An aspartate on a helix of the DUF5615 family PIN-like protein, from the Bacteroidota/Chlorobiota group, sat in the site addressed by this 124-residue nanobody. All structures and binding outcomes here were computed, not measured.

Target sequence: MIDFVADESVDFNLISTLRDKNYNVISILEDFSGVSDSKVLGIAAQHNAILLTEDKDFGKLVIRLKFKHSGILLIRLEGMKSYDKTNLFLKTINQHKENMRQNFSVLTSRNLRIRQLNP

Starting nanobody: QVKLEESGGGSVQTGGSLRLTCAASGRTSSLKSMGWFRQAPGKEREFVSGIYLTVPLSGYADSVKGRFTISRDNAKNTVDLQMNSLKPEDTAIYYCAASNIVTMRIRLERVAYWGQGTQVTVSS

The predicted pose of the binder on its target:
């Protein structure tokens, strides 16, 4: 069972934090370096995994272009200290992972917004 | 703990084939990936191939891609490396490696368990 796919934009410390808590994370940087954004989405969808990204372009792919997905979390935590970022991120995953499935979610330092895209 | 035991090494001529097997025993439920590294005399240990144990995904070093195939049998807790079109530069001690994270490109520092190694020799 794969919990997450992290694209190349994701701070690797976040990937390490998830792995330390026994989440199964595929790292695109480690295993699929250089593949297109649409291929990254395909990998996540194939494994029913939530896609983790810091790249806003994945929103375009699923909102405008209607690419299939099993959930996307856009991480917008730039400028936070590493400890605070990893702590907030891990709490968000622990509390909301199931709510983020099939949805487009955005995590900022202030809140988590979860949006259902299927009309 | 986890014990990894390799078998299938030996000597072949250039162009020949060998099949390596790695059997995992002990507390194997923590393992998420397995693979093979190799070390030729006087050289650093290098990644050869890896496979996820949880999903059917595998990866290869560029030098062996198209010639080597990694496969797994979860019922037997084994991982095989089929080595075809062997070349003298494939001569090395081959080590089974296992990791507690999901990756097919296992980094040396993320190897949790090593096998003892098995010699592969490819003659001209």
């Amino acid at each position: 069972m794969i919990d997450f796919v992290a694209d190349e934009s994701v701070d690797f410390n976040l990937i390490s934090t998830l792995r330390d808590k026994n989440y199964n994370v595929i790292s695109i940087l480690e295993d699929f370096s250089g593949v297109s954004d649409s291929k990254v989405l395909g990998i996540a969808a194939q494994h029913n995994a939530i896609l983790l990204t810091e790249d806003k372009d994945f929103g375009k792919l699923v909102i405008r272009l209607k690419f299939k997905h099993s959930g996307i979390l856009l991480i917008r935590l730039e400028g936070m200290k590493s400890y605070d970022k990893t702590n907030l991120f891990l709490k968000t995953i622990n509390q909301h992972k199931e709510n983020m499935r099939q949805n487009f979610s955005v995590l900022t330092s202030r809140n988590l917004r979860i949006r259902q895209l299927n009309p | 703990q986890v014990k990894l035991e390799e078998s299938g090494g030996g000597s072949v001529q250039t162009g020949g084939s060998l099949r390596l097997t790695c059997a995992a025993s002990g507390r194997t439920s923590s393992l998420k990936s397995m693979g093979w590294f190799r070390q030729a005399p006087g050289k650093e240990r290098e990644f050869v191939s890896g496979i996820y144990l949880t999903v059917p995904l595998s990866g290869y070093a560029d030098s062996v891609k198209g010639r080597f195939t990694i496969s797994r049998d979860n019922a037997k807790n084994t991982v095989d490396l089929q080595m075809n079109s062997l070349k003298p530069e494939d001569t090395a001690i081959y080590y089974c490696a296992a990791s507690n994270i999901v990756t097919m490109r296992i980094r040396l520092e993320r190897v949790a368990y090593w096998g003892q190694g098995t010699q592969v020799t490819v003659s001209s």

Numbering runs sequentially along each chain, not by an antibody scheme. The aspartate, target D31, hydrogen-bonded to binder Y52 in CDR2 and T103 in CDR3, and to the backbone of M104 and R105. Around it, binder V55 rested against target H47, I101 lay against target R19, and K32 in CDR1 hydrogen-bonded to target N24. Each trial was compared with the parent sequence, meaning the best design up to that point.

Trial 1 paired T54S in CDR2 with V102L in CDR3, and amounted to a predicted upgrade to binding. V102 had leaned on target I2 and N24. Leucine kept N24, gave up I2 and gained a backbone hydrogen bond to target R19, while binder L57 settled against target H47. Position 54 only grazed target M1 and I2 either way. Neither swap was tested alone, and both were carried forward.

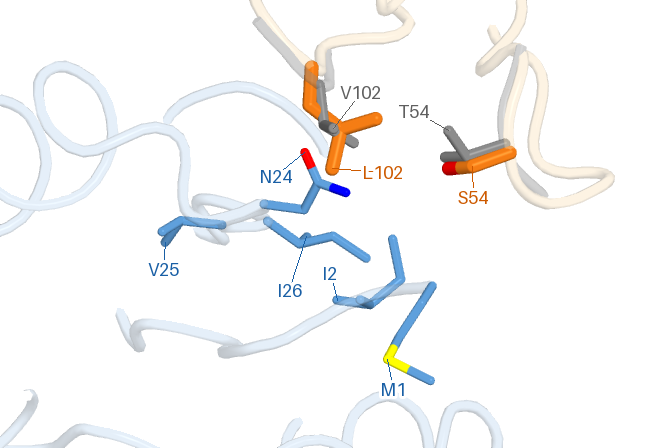
V102L and T54S near target M1, I2, N24, V25 and I26, with old side chains gray, new ones orange and target residues blue. Dashes in these pictures mark polar contacts in a single prediction; some don't hold up in repeat predictions, and the text doesn't count them.

With M104T included in CDR3, the binder in trial 2 was predicted to fall far short of the parent sequence. Methionine had lain across target D31 and F32, whereas the threonine variant could not be placed reliably. A short, beta-branched side chain probably could not cover that surface.

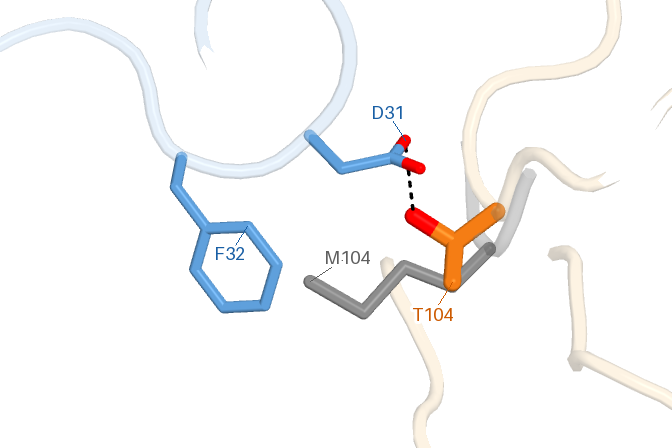
M104T beside target D31 and F32.

In trial 3, the CDR2 swaps Y52L and L57M made the binder inferior in predicted binding. Y52 had contacted target I26 as well as D31, but leucine only brushed I26 and had no hydroxyl for the hydrogen bond. M57 touched target F32 and H47 just as L57 had. Binder V55 also lost target H47, and L102 lost its bond to target R19. The contacts pointed toward position 52, though the swaps were not separated.

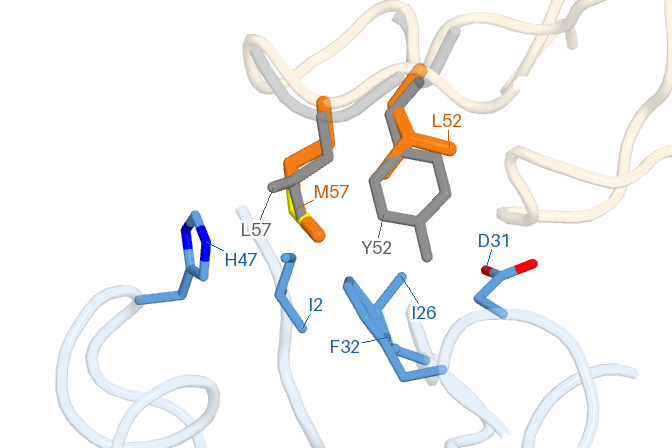
Y52L and L57M among target I2, I26, D31, F32 and H47.

For the R110Q variant in trial 4, the modelled interface bound better. This CDR3 arginine had made no lasting contact with the target. Glutamine hydrogen-bonded to target E30, next to D31 on the helix, and binder R107 gained a salt bridge to the same glutamate. Removing a nearby positive charge may have helped R107 settle there. R110Q joined the parent sequence.

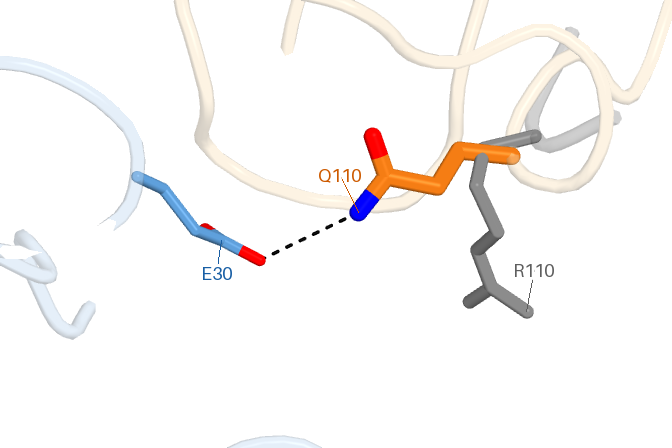
R110Q beside target E30.

Trial 5, R107Y in CDR3, came out as a downgrade to predicted binding. The salt bridge to target E30 gave way to a glancing contact, presumably because a neutral ring could not replace arginine's attraction to the carboxylate.

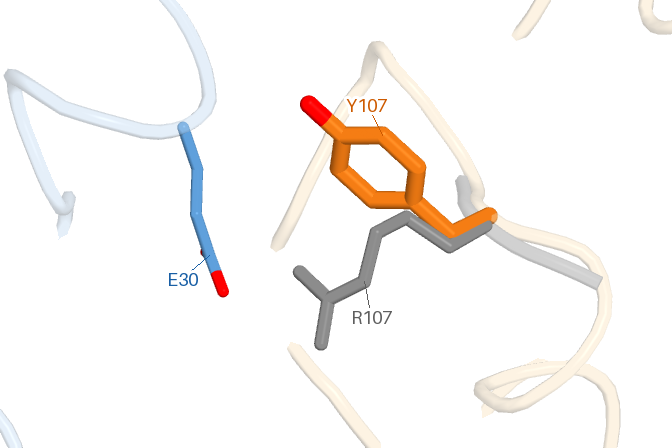
R107Y beside target E30.

As long as it carried M104F, the binder in trial 6 was expected to outbind the parent sequence. Phenylalanine kept methionine's backbone bond to target D31 and its packing against D31 and F32, so the contacts alone did not explain the gain. A broad, rigid ring may have suited the aromatic F32 better than a flexible chain did. The swap was kept.

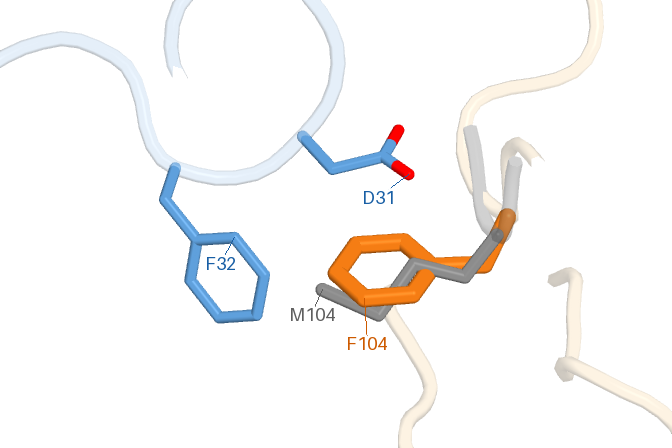
M104F beside target D31 and F32.

In terms of computed binding, V55F in trial 7 left the binder inferior to the parent sequence. The CDR2 valine had sat against target I2 and H47. Phenylalanine kept both and also reached target M1, but binder L57 lost its contact with H47. The larger ring may have crowded its neighbor.

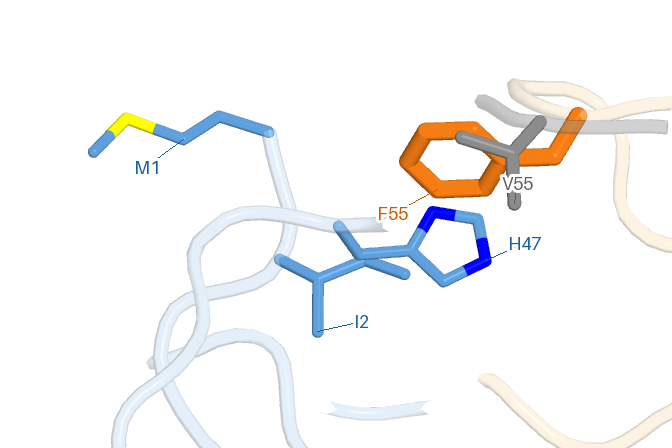
V55F near target M1, I2 and H47.

For trial 8, with S54D and T103P, predicted binding was far worse. S54 had been peripheral and T103 had hydrogen-bonded to target D31, but the variant had no dependable bound arrangement. Proline lacks both a hydroxyl and a backbone NH, and the new aspartate added negative charge near an acidic site. Either could have contributed.

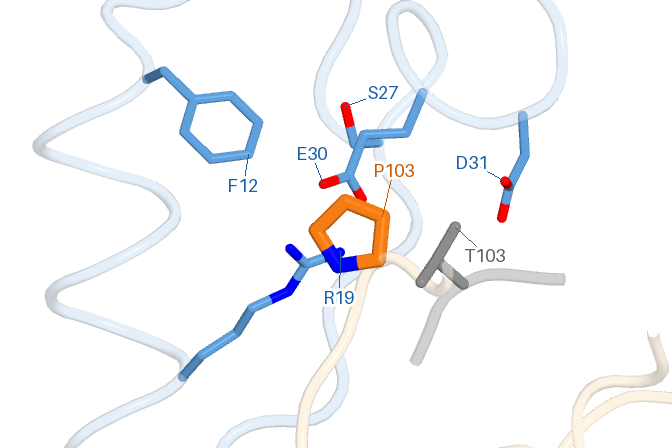
T103P, with the variant laid onto the earlier design's pose, near target F12, R19, S27, E30 and D31.

Trial 9, F104S, was a large predicted downgrade. Without the ring that had covered target D31 and F32, the binder's placement became uncertain. As with threonine, a small polar residue seemed unable to do this position's job, even though the hydrogen bond here had come from the backbone.

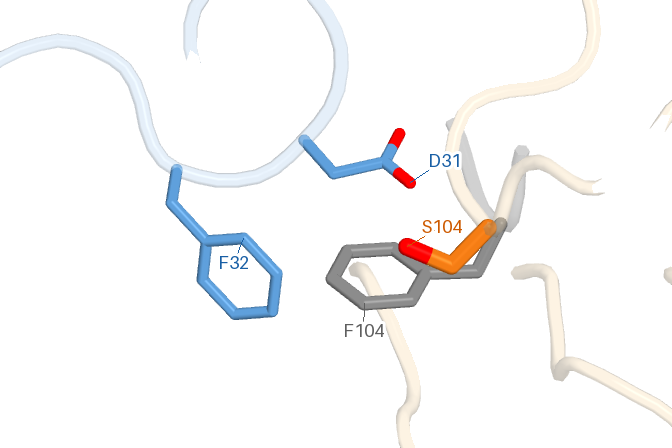
F104S beside target D31 and F32.

With S54I and F104R included, the trial 10 binder was expected to underperform the parent sequence by a wide margin. I54 gained packing against target I2 and N24. R104 kept the contacts of phenylalanine and added a hydrogen bond to the backbone of target D31, although binder R105 stopped packing against that residue. These contacts hardly explained so large a drop. Partly burying a charge at 104 may have been costly, but S54I could not be excluded.

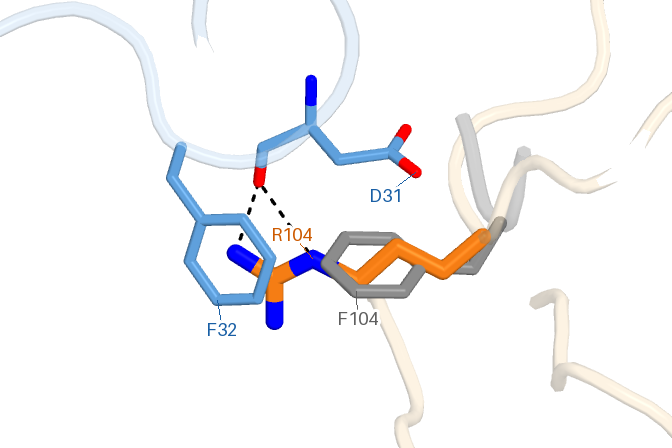
F104R beside target D31 and F32.

In trial 11, Y52F and T103A made the binder inferior in modelled binding. Each swap removed a hydroxyl, and each position lost its hydrogen bond to target D31. F52 still rested on target I26, while A103 only skimmed target R19, E30 and D31. This suggested that the carboxylate needed polar partners, without showing which mattered more.

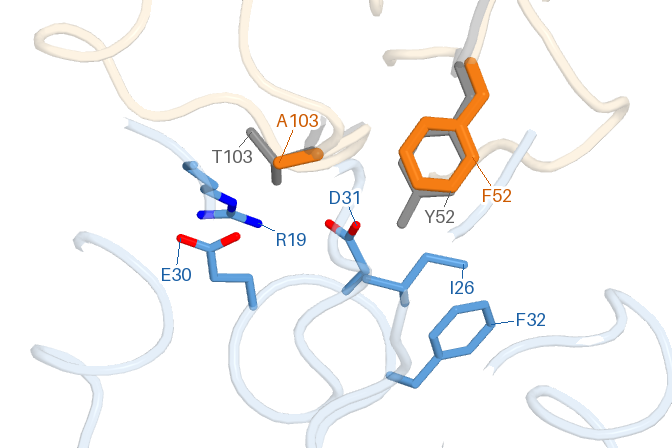
Y52F and T103A among target R19, I26, E30, D31 and F32.

For the Y52I variant in trial 12, the interface was computed to bind worse. Isoleucine lost the packing against target I26 and the hydrogen bond to D31, which it scarcely reached. Binder L102 picked up target I2, apparently too little to compensate.

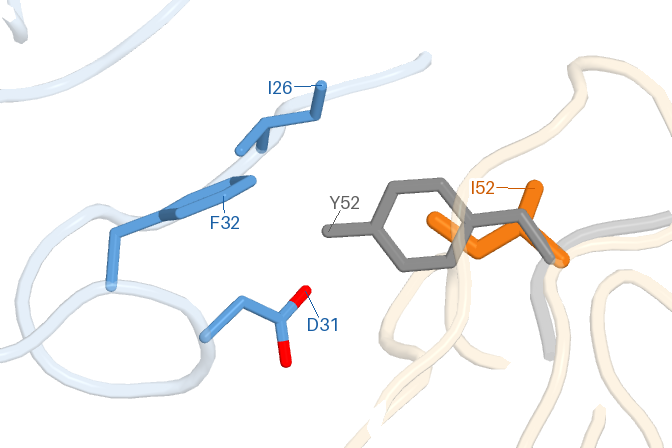
Y52I near target I26, D31 and F32.

Trial 13 combined V55L with T103H, and amounted to a steep downgrade in predicted binding. L55 kept valine's contacts with target I2 and H47, while H103 traded the hydrogen bond to target D31 for packing against E30. Elsewhere, binder Q110 lost its bond to E30, L57 lost H47, and L102 shifted from target N24 to I2. Extra bulk at either position may have disturbed the fit.

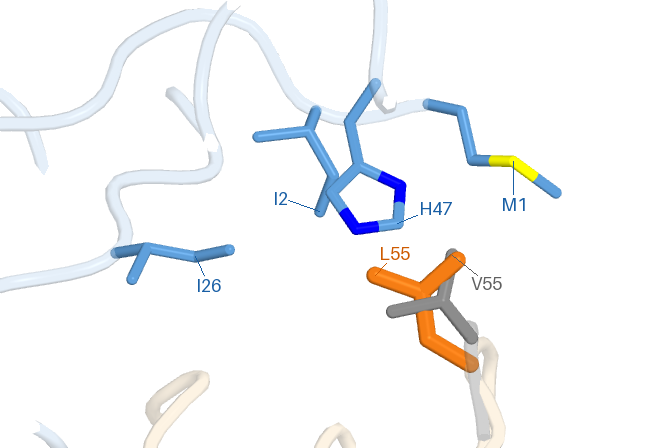
V55L near target M1, I2, I26 and H47.

Carrying Y52W, the binder in trial 14 was predicted to trail far behind the parent sequence. Tryptophan still touched target I26 and hydrogen-bonded to D31, but packed against F32 in place of D31. Binder K32 went from hydrogen-bonding with target N24 to merely resting on it, V55 lost target I2, and L57 lost target H47. The indole was probably too large to fit without displacing its neighbors.

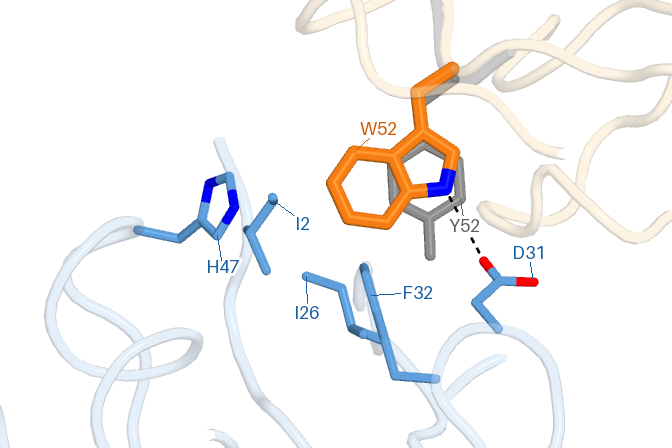
Y52W among target I2, I26, D31, F32 and H47.

In trial 15, T103N and R105E made the binder far inferior in predicted binding. Both original residues had hydrogen-bonded to target D31, and no convincing complex emerged for the variant. A glutamate near target E30 and D31 was plausibly repelled, though asparagine may also have been a poor substitute for threonine.

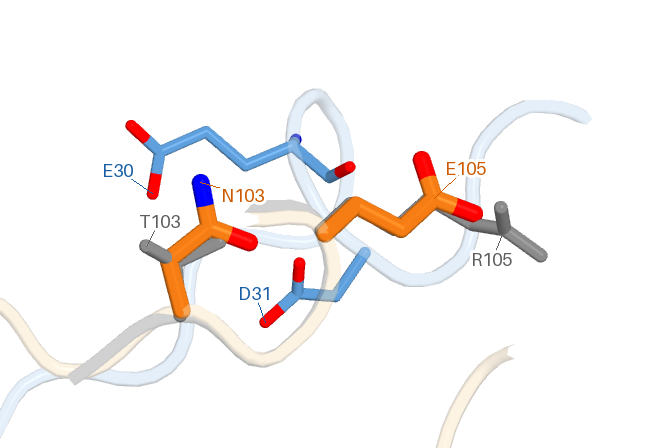
T103N and R105E, with the variant laid onto the earlier design's pose, near target E30 and D31.

The best design overall came from trial 6. It carried T54S, V102L, M104F and R110Q, and was predicted to bind far better than the starting nanobody, with a confidently modelled interface.

Final sequence: QVKLEESGGGSVQTGGSLRLTCAASGRTSSLKSMGWFRQAPGKEREFVSGIYLSVPLSGYADSVKGRFTISRDNAKNTVDLQMNSLKPEDTAIYYCAASNILTFRIRLEQVAYWGQGTQVTVSS

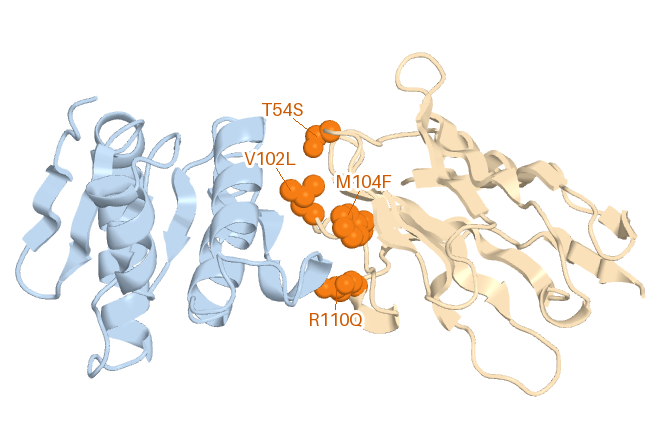
The whole final complex, with the target pale blue, the binder pale orange and the side chains from T54S, V102L, M104F and R110Q as orange spheres.

The predictions favored a binder built around target D31, with hydroxyl-bearing Y52 and T103 and backbone hydrogen bonds from positions 104 and 105. Position 104 did best with a large nonpolar side chain against target F32, phenylalanine ahead of methionine. For target E30, they favored glutamine at 110 and arginine at 107, although that salt bridge was not among the final model's contacts. Aliphatic V55, L57, I101 and L102 covered the surrounding surface, and K32 hydrogen-bonded to target N24.

They disfavored small polar residues at 104, aliphatic or oversized replacements for Y52, and an aromatic ring at 55. On the weaker evidence of paired swaps, they also disfavored replacing T103, putting arginine at 104 and adding acidic residues near the site. Extra contacts at one position were no guarantee of better predicted binding, especially when neighboring residues lost theirs.